Q: The target is the DNA mimic protein DMP19 C-terminal domain-containing protein from Verrucomicrobiota.

Target sequence: MNVDLAAQRAMDHLAKVGFDHLSESERILAAVWQFAAGVSNNGFAGYYTSRWADLAFYVPAALQQIGAAGLAEIDRQANALFGPDGPSPECKVRASQLQQLGGAVQRKLAALDDRYFDIKEDVDELLGTWFRRLSAAGSR

Starting minibinder: MSKIEKEYRKLLKYIWVSKRYFGYVAPRLEKAFKEFMKEEYGLDIDFDENLDKYLEEFEEIMNS

Here is the predicted structure of the unmutated complex.
């Protein structure tokens, strides 16, 4: 199965049953795919104000799992800007958090955007490779 | 697959994602796609006129 199709199925399942009822592979697929699409299209600030950042608390672990250690560090630093509790999984609460943090945090997010777009790690390739390895191992 | 074809497919993916899930194509992404088509294929594309074709092309790629 194509990894992009698998990610969309994971997101459909997420919508039906919620994060706690997903398998680990579904959690990784949804979190990484939403992160990559959200930040690539809208930057970190836009990502965090969308429902696609509902899994933002999980993304650093998911990126680490697929071998995206550099992106995981960038995202850990972005999440840490929300304070010790990180970004809320609730979009309205998270939007309020970001609004309260003010302009200094917005500038730090813009700097993290630059690091995201400059990094040599190809998240799409890493997710695809991880998914192929997962599928091969699971079929045994 | 060539490096150029990989980049083309990645741009189609993000165009499709942007339109399907956000209802519009992010200006940054439209700009990146126009620049890519100019640099790699020498084409000055009309993005809006061809958007439905780009969306359909990615769906074919994803389901092939």
């Amino acid at each position: 199965m194509n990894v992009d199709l698998a990610a969309q199925r994971a997101m459909d399942h997420l919508a039906k049953v919620g994060f706690d009822h997903l398998s680990e592979s579904e959690r990784i697929l949804a979190a990484v795919w939403q992160f990559a699409a959200g930040v690539s299209n809208n930057g970190f600030a836009g990502y965090y104000t969308s429902r696609w950042a509902d899994l933002a608390f999980y993304v650093p672990a998911a990126l680490q799992q697929i071998g995206a250690a550099g992106l995981a560090e960038i995202d850990r630093q972005a999440n840490a800007l929300f304070g010790p509790d990180g970004p809320s999984p609730e979009c309205k609460v998270r939007a309020s958090q970001l609004q309260q943090l003010g302009g200094a945090v917005q500038r730090k997010l813009a700097a993290l955007d630059d690091r995201y777009f400059d990094i040599k790690e190809d998240v799409d390739e890493l997710l695809g490779t991880w998914f192929r390895r997962l599928s091969a191992a699971g079929s045994r | 697959m060539s490096k150029i074809e990989k980049e083309y497919r990645k741009l189609l993916k993000y165009i499709w994602v942007s339109k399907r899930y956000f209802g519009y194509v992010a200006p940054r992404l439209e700009k990146a796609f126009k620049e890519f088509m100019k640099e790699e294929y020498g084409l000055d594309i009309d993005f809006d006129e061809n958007l439905d074709k780009y969306l359909e092309e990615f769906e074919e790629i994803m389901n092939s």

A: All structures and binding changes discussed here are computational predictions, not experimental observations.

Q: Does the binder mutation p.Arg28Lys reduce binding to the target?

A: No, predicted binding holds. Arg28, in helix 2, rests against target Phe117, while lysine finds no lasting partner, so that contact seems dispensable. The starting design remains the incumbent, the best so far, on which the next variant is built.

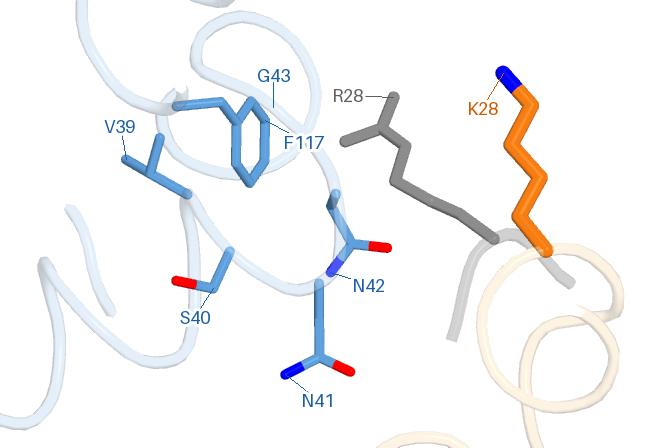
The p.Arg28Lys site near target Asn41, Asn42 and Phe117, with the old side chain gray, the new one orange and target residues blue. The close-ups each come from a single predicted structure, whose polar contacts are dashed; a bond that most other predictions lack is treated as absent in the text.

Q: How should p.Val17Asn rank against the incumbent?

A: Below it in predicted binding. Val17, in helix 1, lies against target Trp33 and Trp52, and the variant has no reliable modelled placement. A polar amide probably suits those aromatic rings poorly.

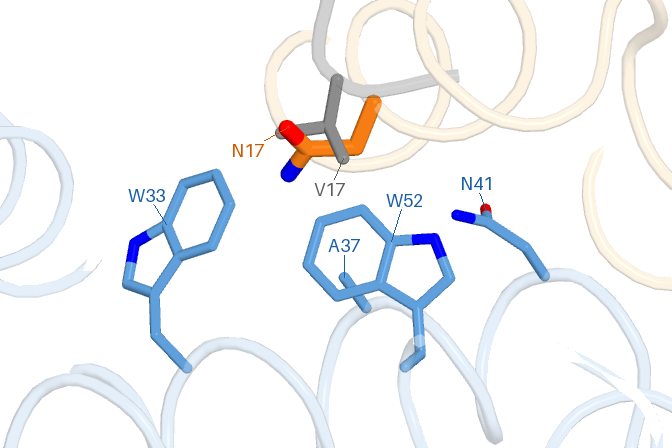
The p.Val17Asn site with target Trp33, Ala37, Asn41 and Trp52.

Q: Is p.Leu29Pro worth synthesizing for tighter binding?

A: No, it is predicted to bind far worse. Leu29 only grazes target Asn41, and the variant cannot be placed reliably. Proline lacks a backbone amide hydrogen and probably disrupts helix 2.

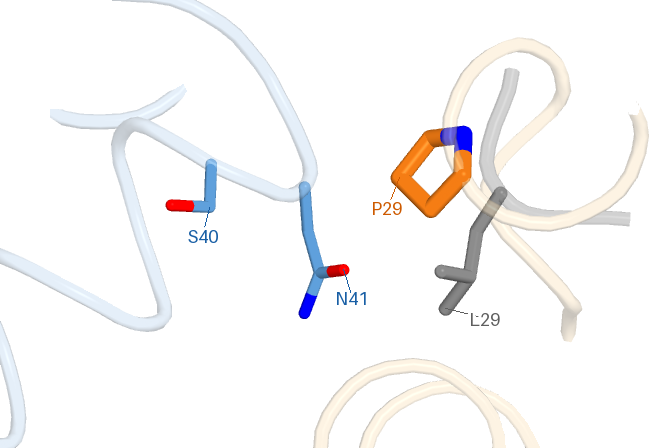
The p.Leu29Pro variant laid onto the earlier pose, beside target Ser40 and Asn41.

Q: Does p.Lys13Ala reduce binding?

A: Yes, predicted binding falls. Lys13, in helix 1, forms salt bridges with target Asp4 and Asp124 and leans on target Trp33. The variant's pose is uncertain, but alanine has neither the charge nor the reach for that role.

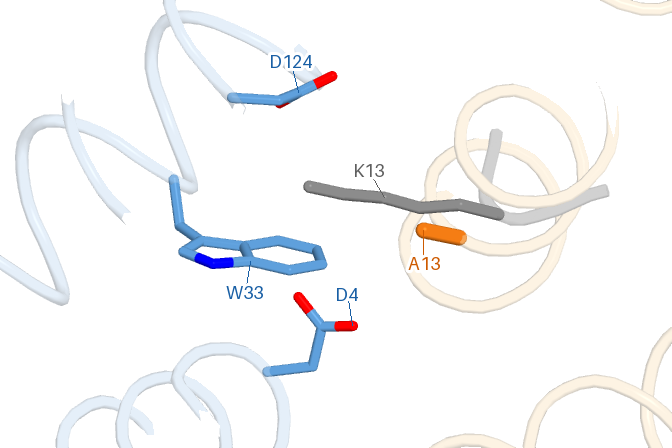
The p.Lys13Ala site with target Asp4, Trp33 and Asp124.

Q: Where does p.Lys10Asn rank?

A: Level with the incumbent in predicted binding, so it is not kept. This helix 1 position trades a salt bridge with target Asp122 for contact with target Asp124. Binder Trp16, Phe22 and Ala26 gain contacts with target Trp33, Ser50 and Asn41, respectively, which may compensate.

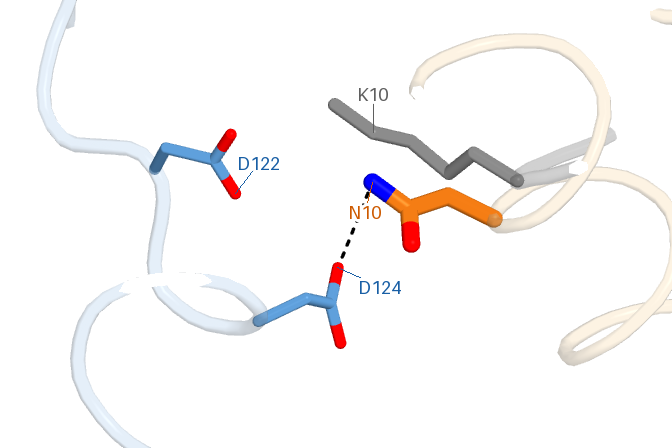
The p.Lys10Asn site with target Asp122 and Asp124.

Q: Is p.Met62Ala worth making?

A: No, it is expected to bind worse. Met62, in helix 3, sits against target Asp4, Leu5 and Gln8. No dependable pose emerges with alanine, which is probably too short to cover that patch.

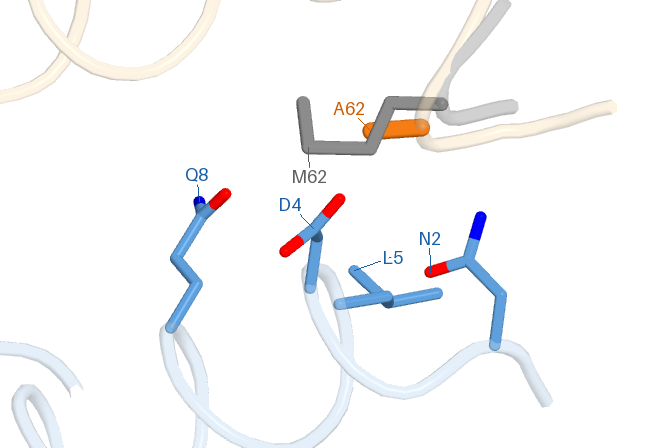
The p.Met62Ala site with target Asp4, Leu5 and Gln8.

Q: Does p.Lys10Met + p.Val17Pro + p.Phe22Leu reduce binding?

A: Yes, the predicted loss is large. In helix 1, Lys10 pairs with target Asp122, Val17 meets target Trp33 and Trp52, and Phe22 also meets that Trp52. The variant's placement is unresolved. Proline within the helix is a plausible cause, but the mutations' effects cannot be separated.

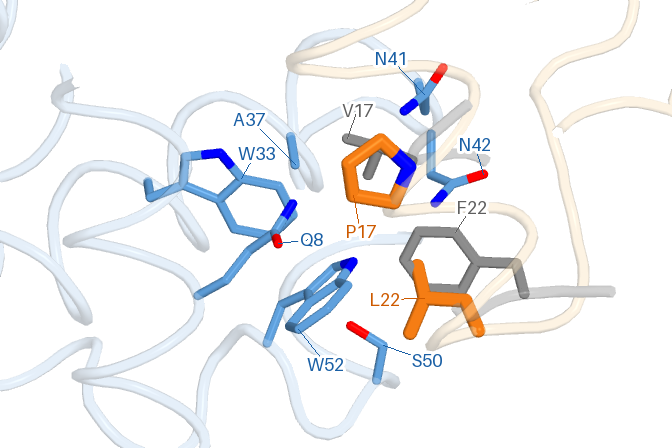
The p.Val17Pro and p.Phe22Leu sites with target Trp33, Ser50 and Trp52.

Q: How does p.Lys6Arg compare with the incumbent?

A: About level in predicted binding, so Lys6 stays. Either side chain at this helix 1 position only brushes target Glu125, and the charge is unchanged.

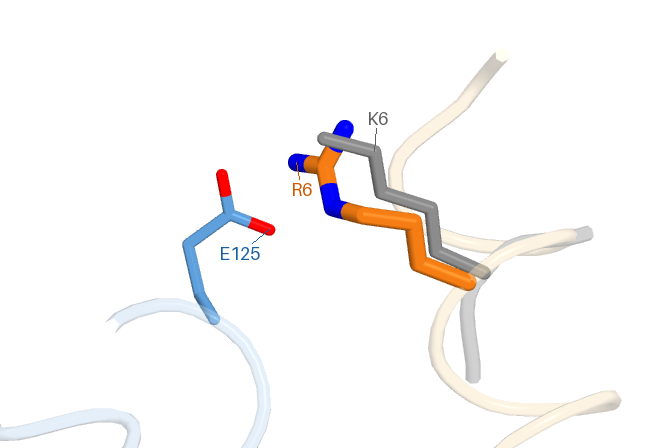
The p.Lys6Arg site with target Glu125.

Q: Would p.Lys13Leu + p.Val17Phe + p.Leu29Ala be worth synthesizing?

A: No, computed binding is far worse, with no trustworthy pose. Leucine cannot reproduce Lys13's salt bridges to target Asp4 and Asp124, phenylalanine may crowd target Trp33 and Trp52, and Ala29 may support helix 2 less well. Any of these could contribute.

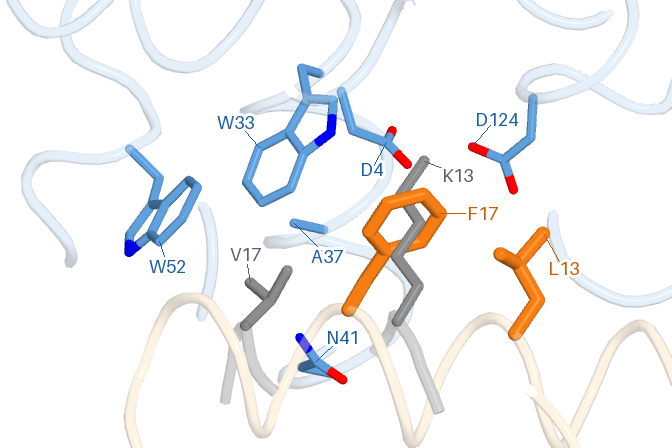
The p.Lys13Leu and p.Val17Phe sites with target Asp4, Trp33, Trp52 and Asp124.

Q: Does p.Val17Ile reduce binding?

A: No, it increases predicted binding and becomes the incumbent. Isoleucine keeps valine's contacts with target Trp33 and Trp52 and also reaches target Ala37, suggesting that its extra carbon fills spare room. Elsewhere, binder Ala26 meets target Asn41, while binder Lys13 loses contact with target Trp33.

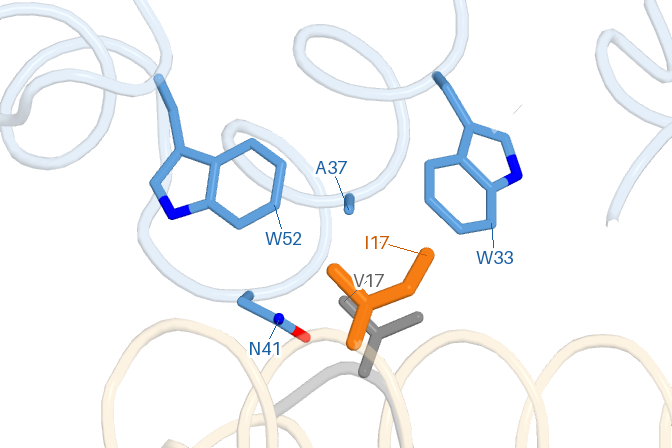
The p.Val17Ile site with target Trp33, Ala37 and Trp52.

Q: How should p.Lys13Val rank against this incumbent?

A: Far below it in predicted binding. The variant cannot be positioned with confidence, but valine cannot form Lys13's salt bridges to target Asp4 and Asp124. Its branching near the backbone may also suit the helix poorly.

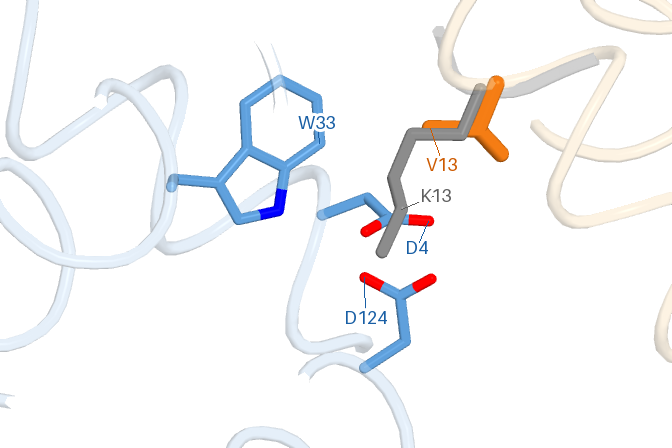
The p.Lys13Val site with target Asp4, Trp33 and Asp124.

Q: Is p.Lys13Arg worth synthesizing?

A: Likely so: predicted binding improves, and Arg13 joins Ile17 in the incumbent. It preserves the salt bridges to target Asp4 and Asp124 and regains contact with target Trp33, perhaps because its broad, flat charged group suits both acids and rings. Binder Trp16 also meets target Trp33, binder Ser18 hydrogen-bonds to target Asn41, and binder Arg20 pairs with target Asp12.

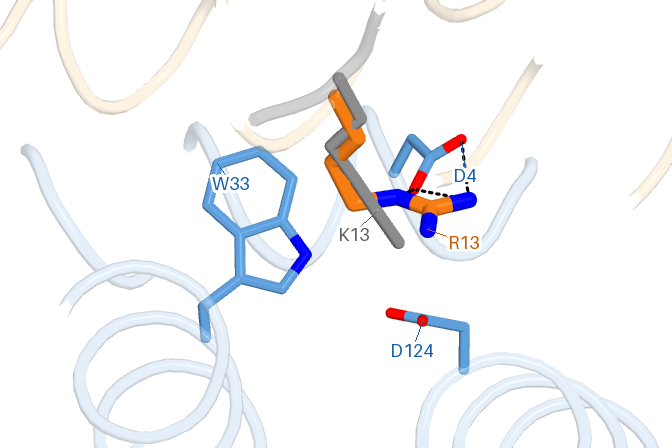
The p.Lys13Arg site with target Asp4, Trp33 and Asp124.

Q: Does p.Lys10Ser reduce binding?

A: No, modelled binding increases, and Ser10 is carried forward. In the incumbent, Lys10 merely rests against target Asp124, whereas serine hydrogen-bonds to it. That bond may explain the gain, since the earlier asparagine made no such bond and brought no benefit.

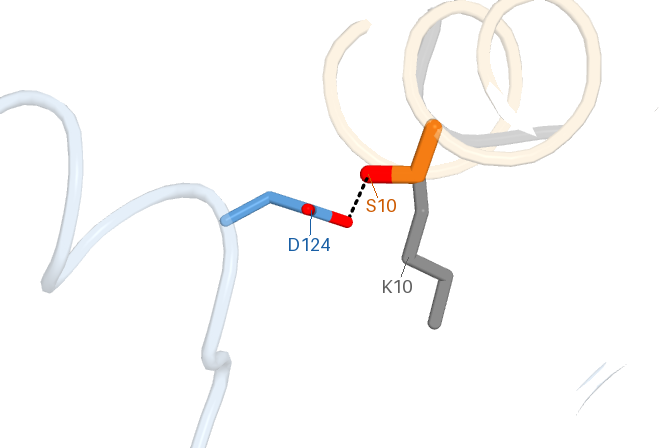
The p.Lys10Ser site with target Asp124.

Q: Where does p.Glu60Lys rank?

A: Level with the incumbent in predicted binding, so Glu60 stays. Neither residue at this helix 3 position holds a contact with the target, which probably explains why reversing the charge is tolerated.

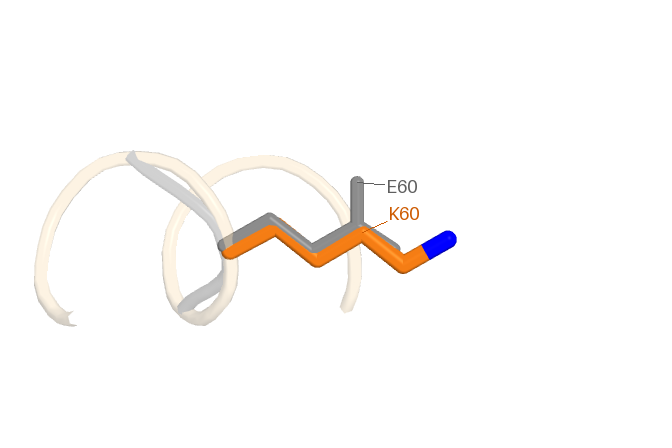
The p.Glu60Lys site, with no target residue close enough to draw.

Q: Is p.Tyr14Ala + p.Ile15Leu + p.Ala32Lys worth making?

A: Yes, it is predicted to bind far better, and all three mutations enter the incumbent. In helix 1, Tyr14 lies against target Ala36, Ala37, Ser40 and Asp124, hydrogen-bonding to the last, whereas Ala14 meets target Asn41 and Trp52. Position 15 has no lasting target contact before or after. In helix 2, Lys32 adds hydrogen bonds to target Asn41 and the backbone of target Ser40, where alanine had no partner.

Binder Ser10 switches its hydrogen bonding from target Asp124 to target Asn41, and binder Lys6 gains a salt bridge with target Asp122. Binder Ile17 leaves target Ala37, and binder Arg13 loses packing against target Asp124 but keeps the salt bridge. A smaller residue 14 may let the binder settle differently while Lys32 anchors it, though no single mutation can take the credit.

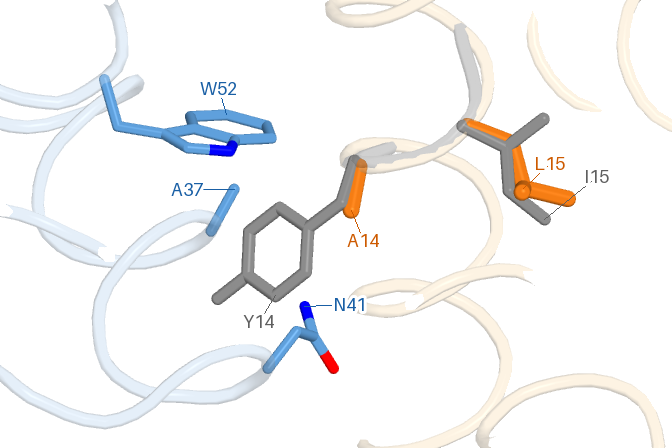
The p.Tyr14Ala and p.Ile15Leu sites near target Ala37, Asn41 and Trp52, with the old binder laid onto the new pose.

Q: Does p.Arg13Glu reduce binding?

A: Yes, predicted binding drops sharply. Arg13 bridges target Asp4 and Asp124 and now touches target Trp33 and Ala37. The variant has no reliable pose, but the two aspartates would presumably repel glutamate.

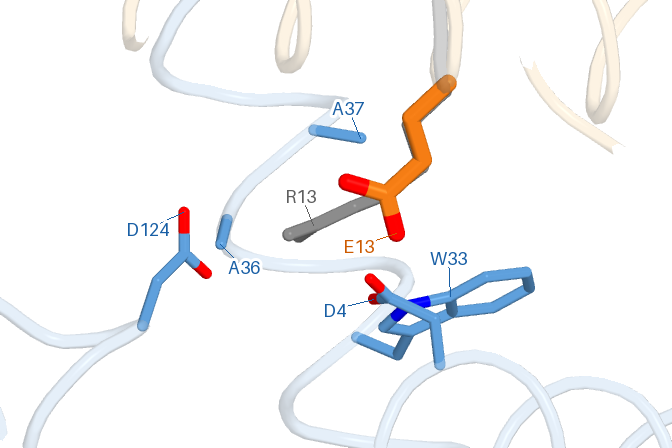
The p.Arg13Glu variant laid onto the earlier pose, beside target Asp4, Trp33 and Asp124.

Q: How should p.Tyr21Phe + p.Lys32Ala + p.Ser64Arg rank?

A: Below the incumbent in predicted binding. In helix 1, Phe21 stays against target Met11 and Asp12 but lacks tyrosine's hydrogen bonds to target Gln8 and Asp12. Ala32 gives up the bonds to target Ser40 and Asn41, while residue 64, at the binder's tail, only skims target Asn2 either way. Binder Arg13 also loses its salt bridge to target Asp4, and binder Met62 its contact with target Leu5. The lost polar contacts probably matter, though their individual shares are unknown.

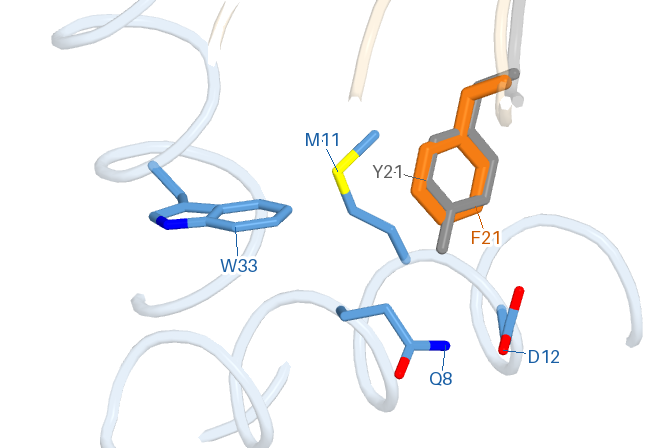
The p.Tyr21Phe site with target Gln8, Met11, Asp12 and Trp33.

Q: Is p.Tyr21Met worth synthesizing?

A: No, it is expected to bind far worse. The pose shifts, and Met21 lies against target Trp33, Gln34, Ala37 and Trp52 without tyrosine's bonds to target Gln8 and Asp12. Despite some new contacts elsewhere, binder Lys6 loses target Asp122 and binder Ser10 loses target Asn41. Tyrosine's ring and hydroxyl seem to help hold the whole helix in position.

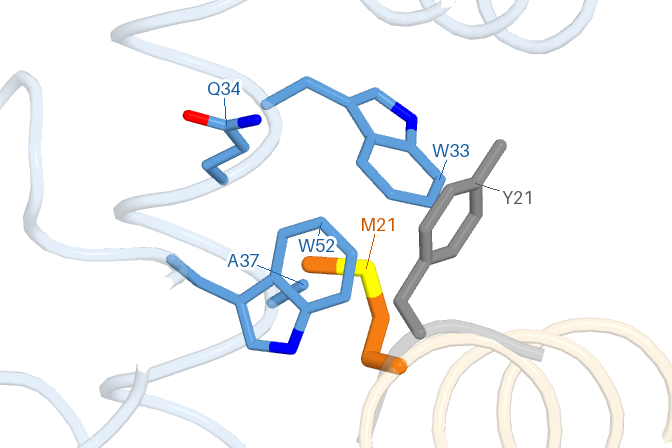
The p.Tyr21Met site near target Trp33, Gln34, Ala37 and Trp52, with the old binder laid onto the new pose.

Q: Does p.Ala14Pro reduce binding?

A: Yes, by a large predicted margin. Ala14 sits against target Asn41 and Trp52, and the variant's placement is uncertain. Proline probably distorts helix 1 where it meets the target.

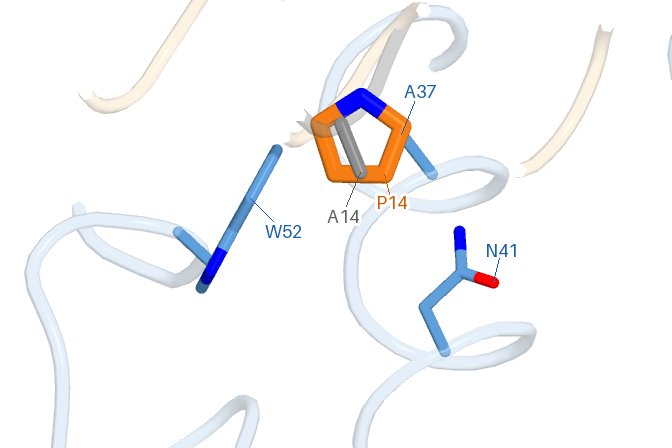
The p.Ala14Pro variant laid onto the earlier pose, beside target Ala37, Asn41 and Trp52.

Q: Which design comes out best overall?

A: The one carrying p.Lys10Ser + p.Lys13Arg + p.Tyr14Ala + p.Ile15Leu + p.Val17Ile + p.Ala32Lys. It is predicted to bind far better than the start, with a confidently modelled interface.

Its sequence: MSKIEKEYRSLLRALWISKRYFGYVAPRLEKKFKEFMKEEYGLDIDFDENLDKYLEEFEEIMNS

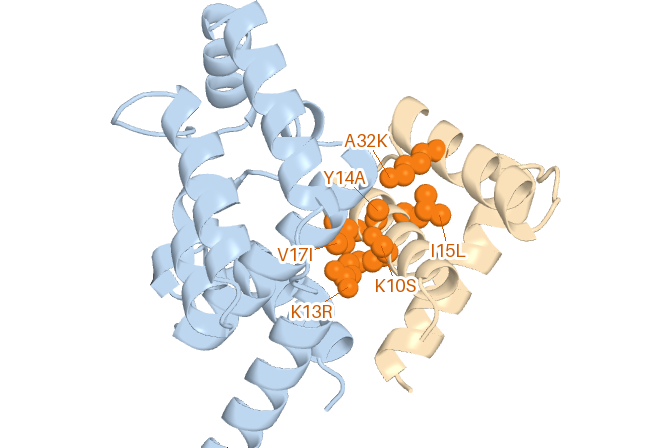
The whole final complex, with the target pale blue, the binder pale orange and side chains that differ from the start as orange spheres.

Q: What does this target want from a binder?

A: The predictions favor an interface carried mainly by helix 1. Position 13 needs a positive charge between target Asp4 and Asp124, preferably arginine. Position 17 suits a moderately sized hydrophobic residue against target Trp33 and Trp52, with isoleucine the best tried. Position 21 favors tyrosine, bonded to target Gln8 and Asp12, and position 10 a small hydrogen-bonding serine. Ala14 and Lys32, both beside target Asn41, are favored as part of a set with Leu15. From helix 3, the long side chain of Met62 covers target Asp4, Leu5 and Gln8.

The predictions argue against neutral or acidic residues at binder position 13, asparagine at 17, methionine at 21, alanine at 62 and proline within the helices. Swapping lysine and arginine at 6 or 28, or reversing the charge at 60, makes little predicted difference in the designs where it is tried.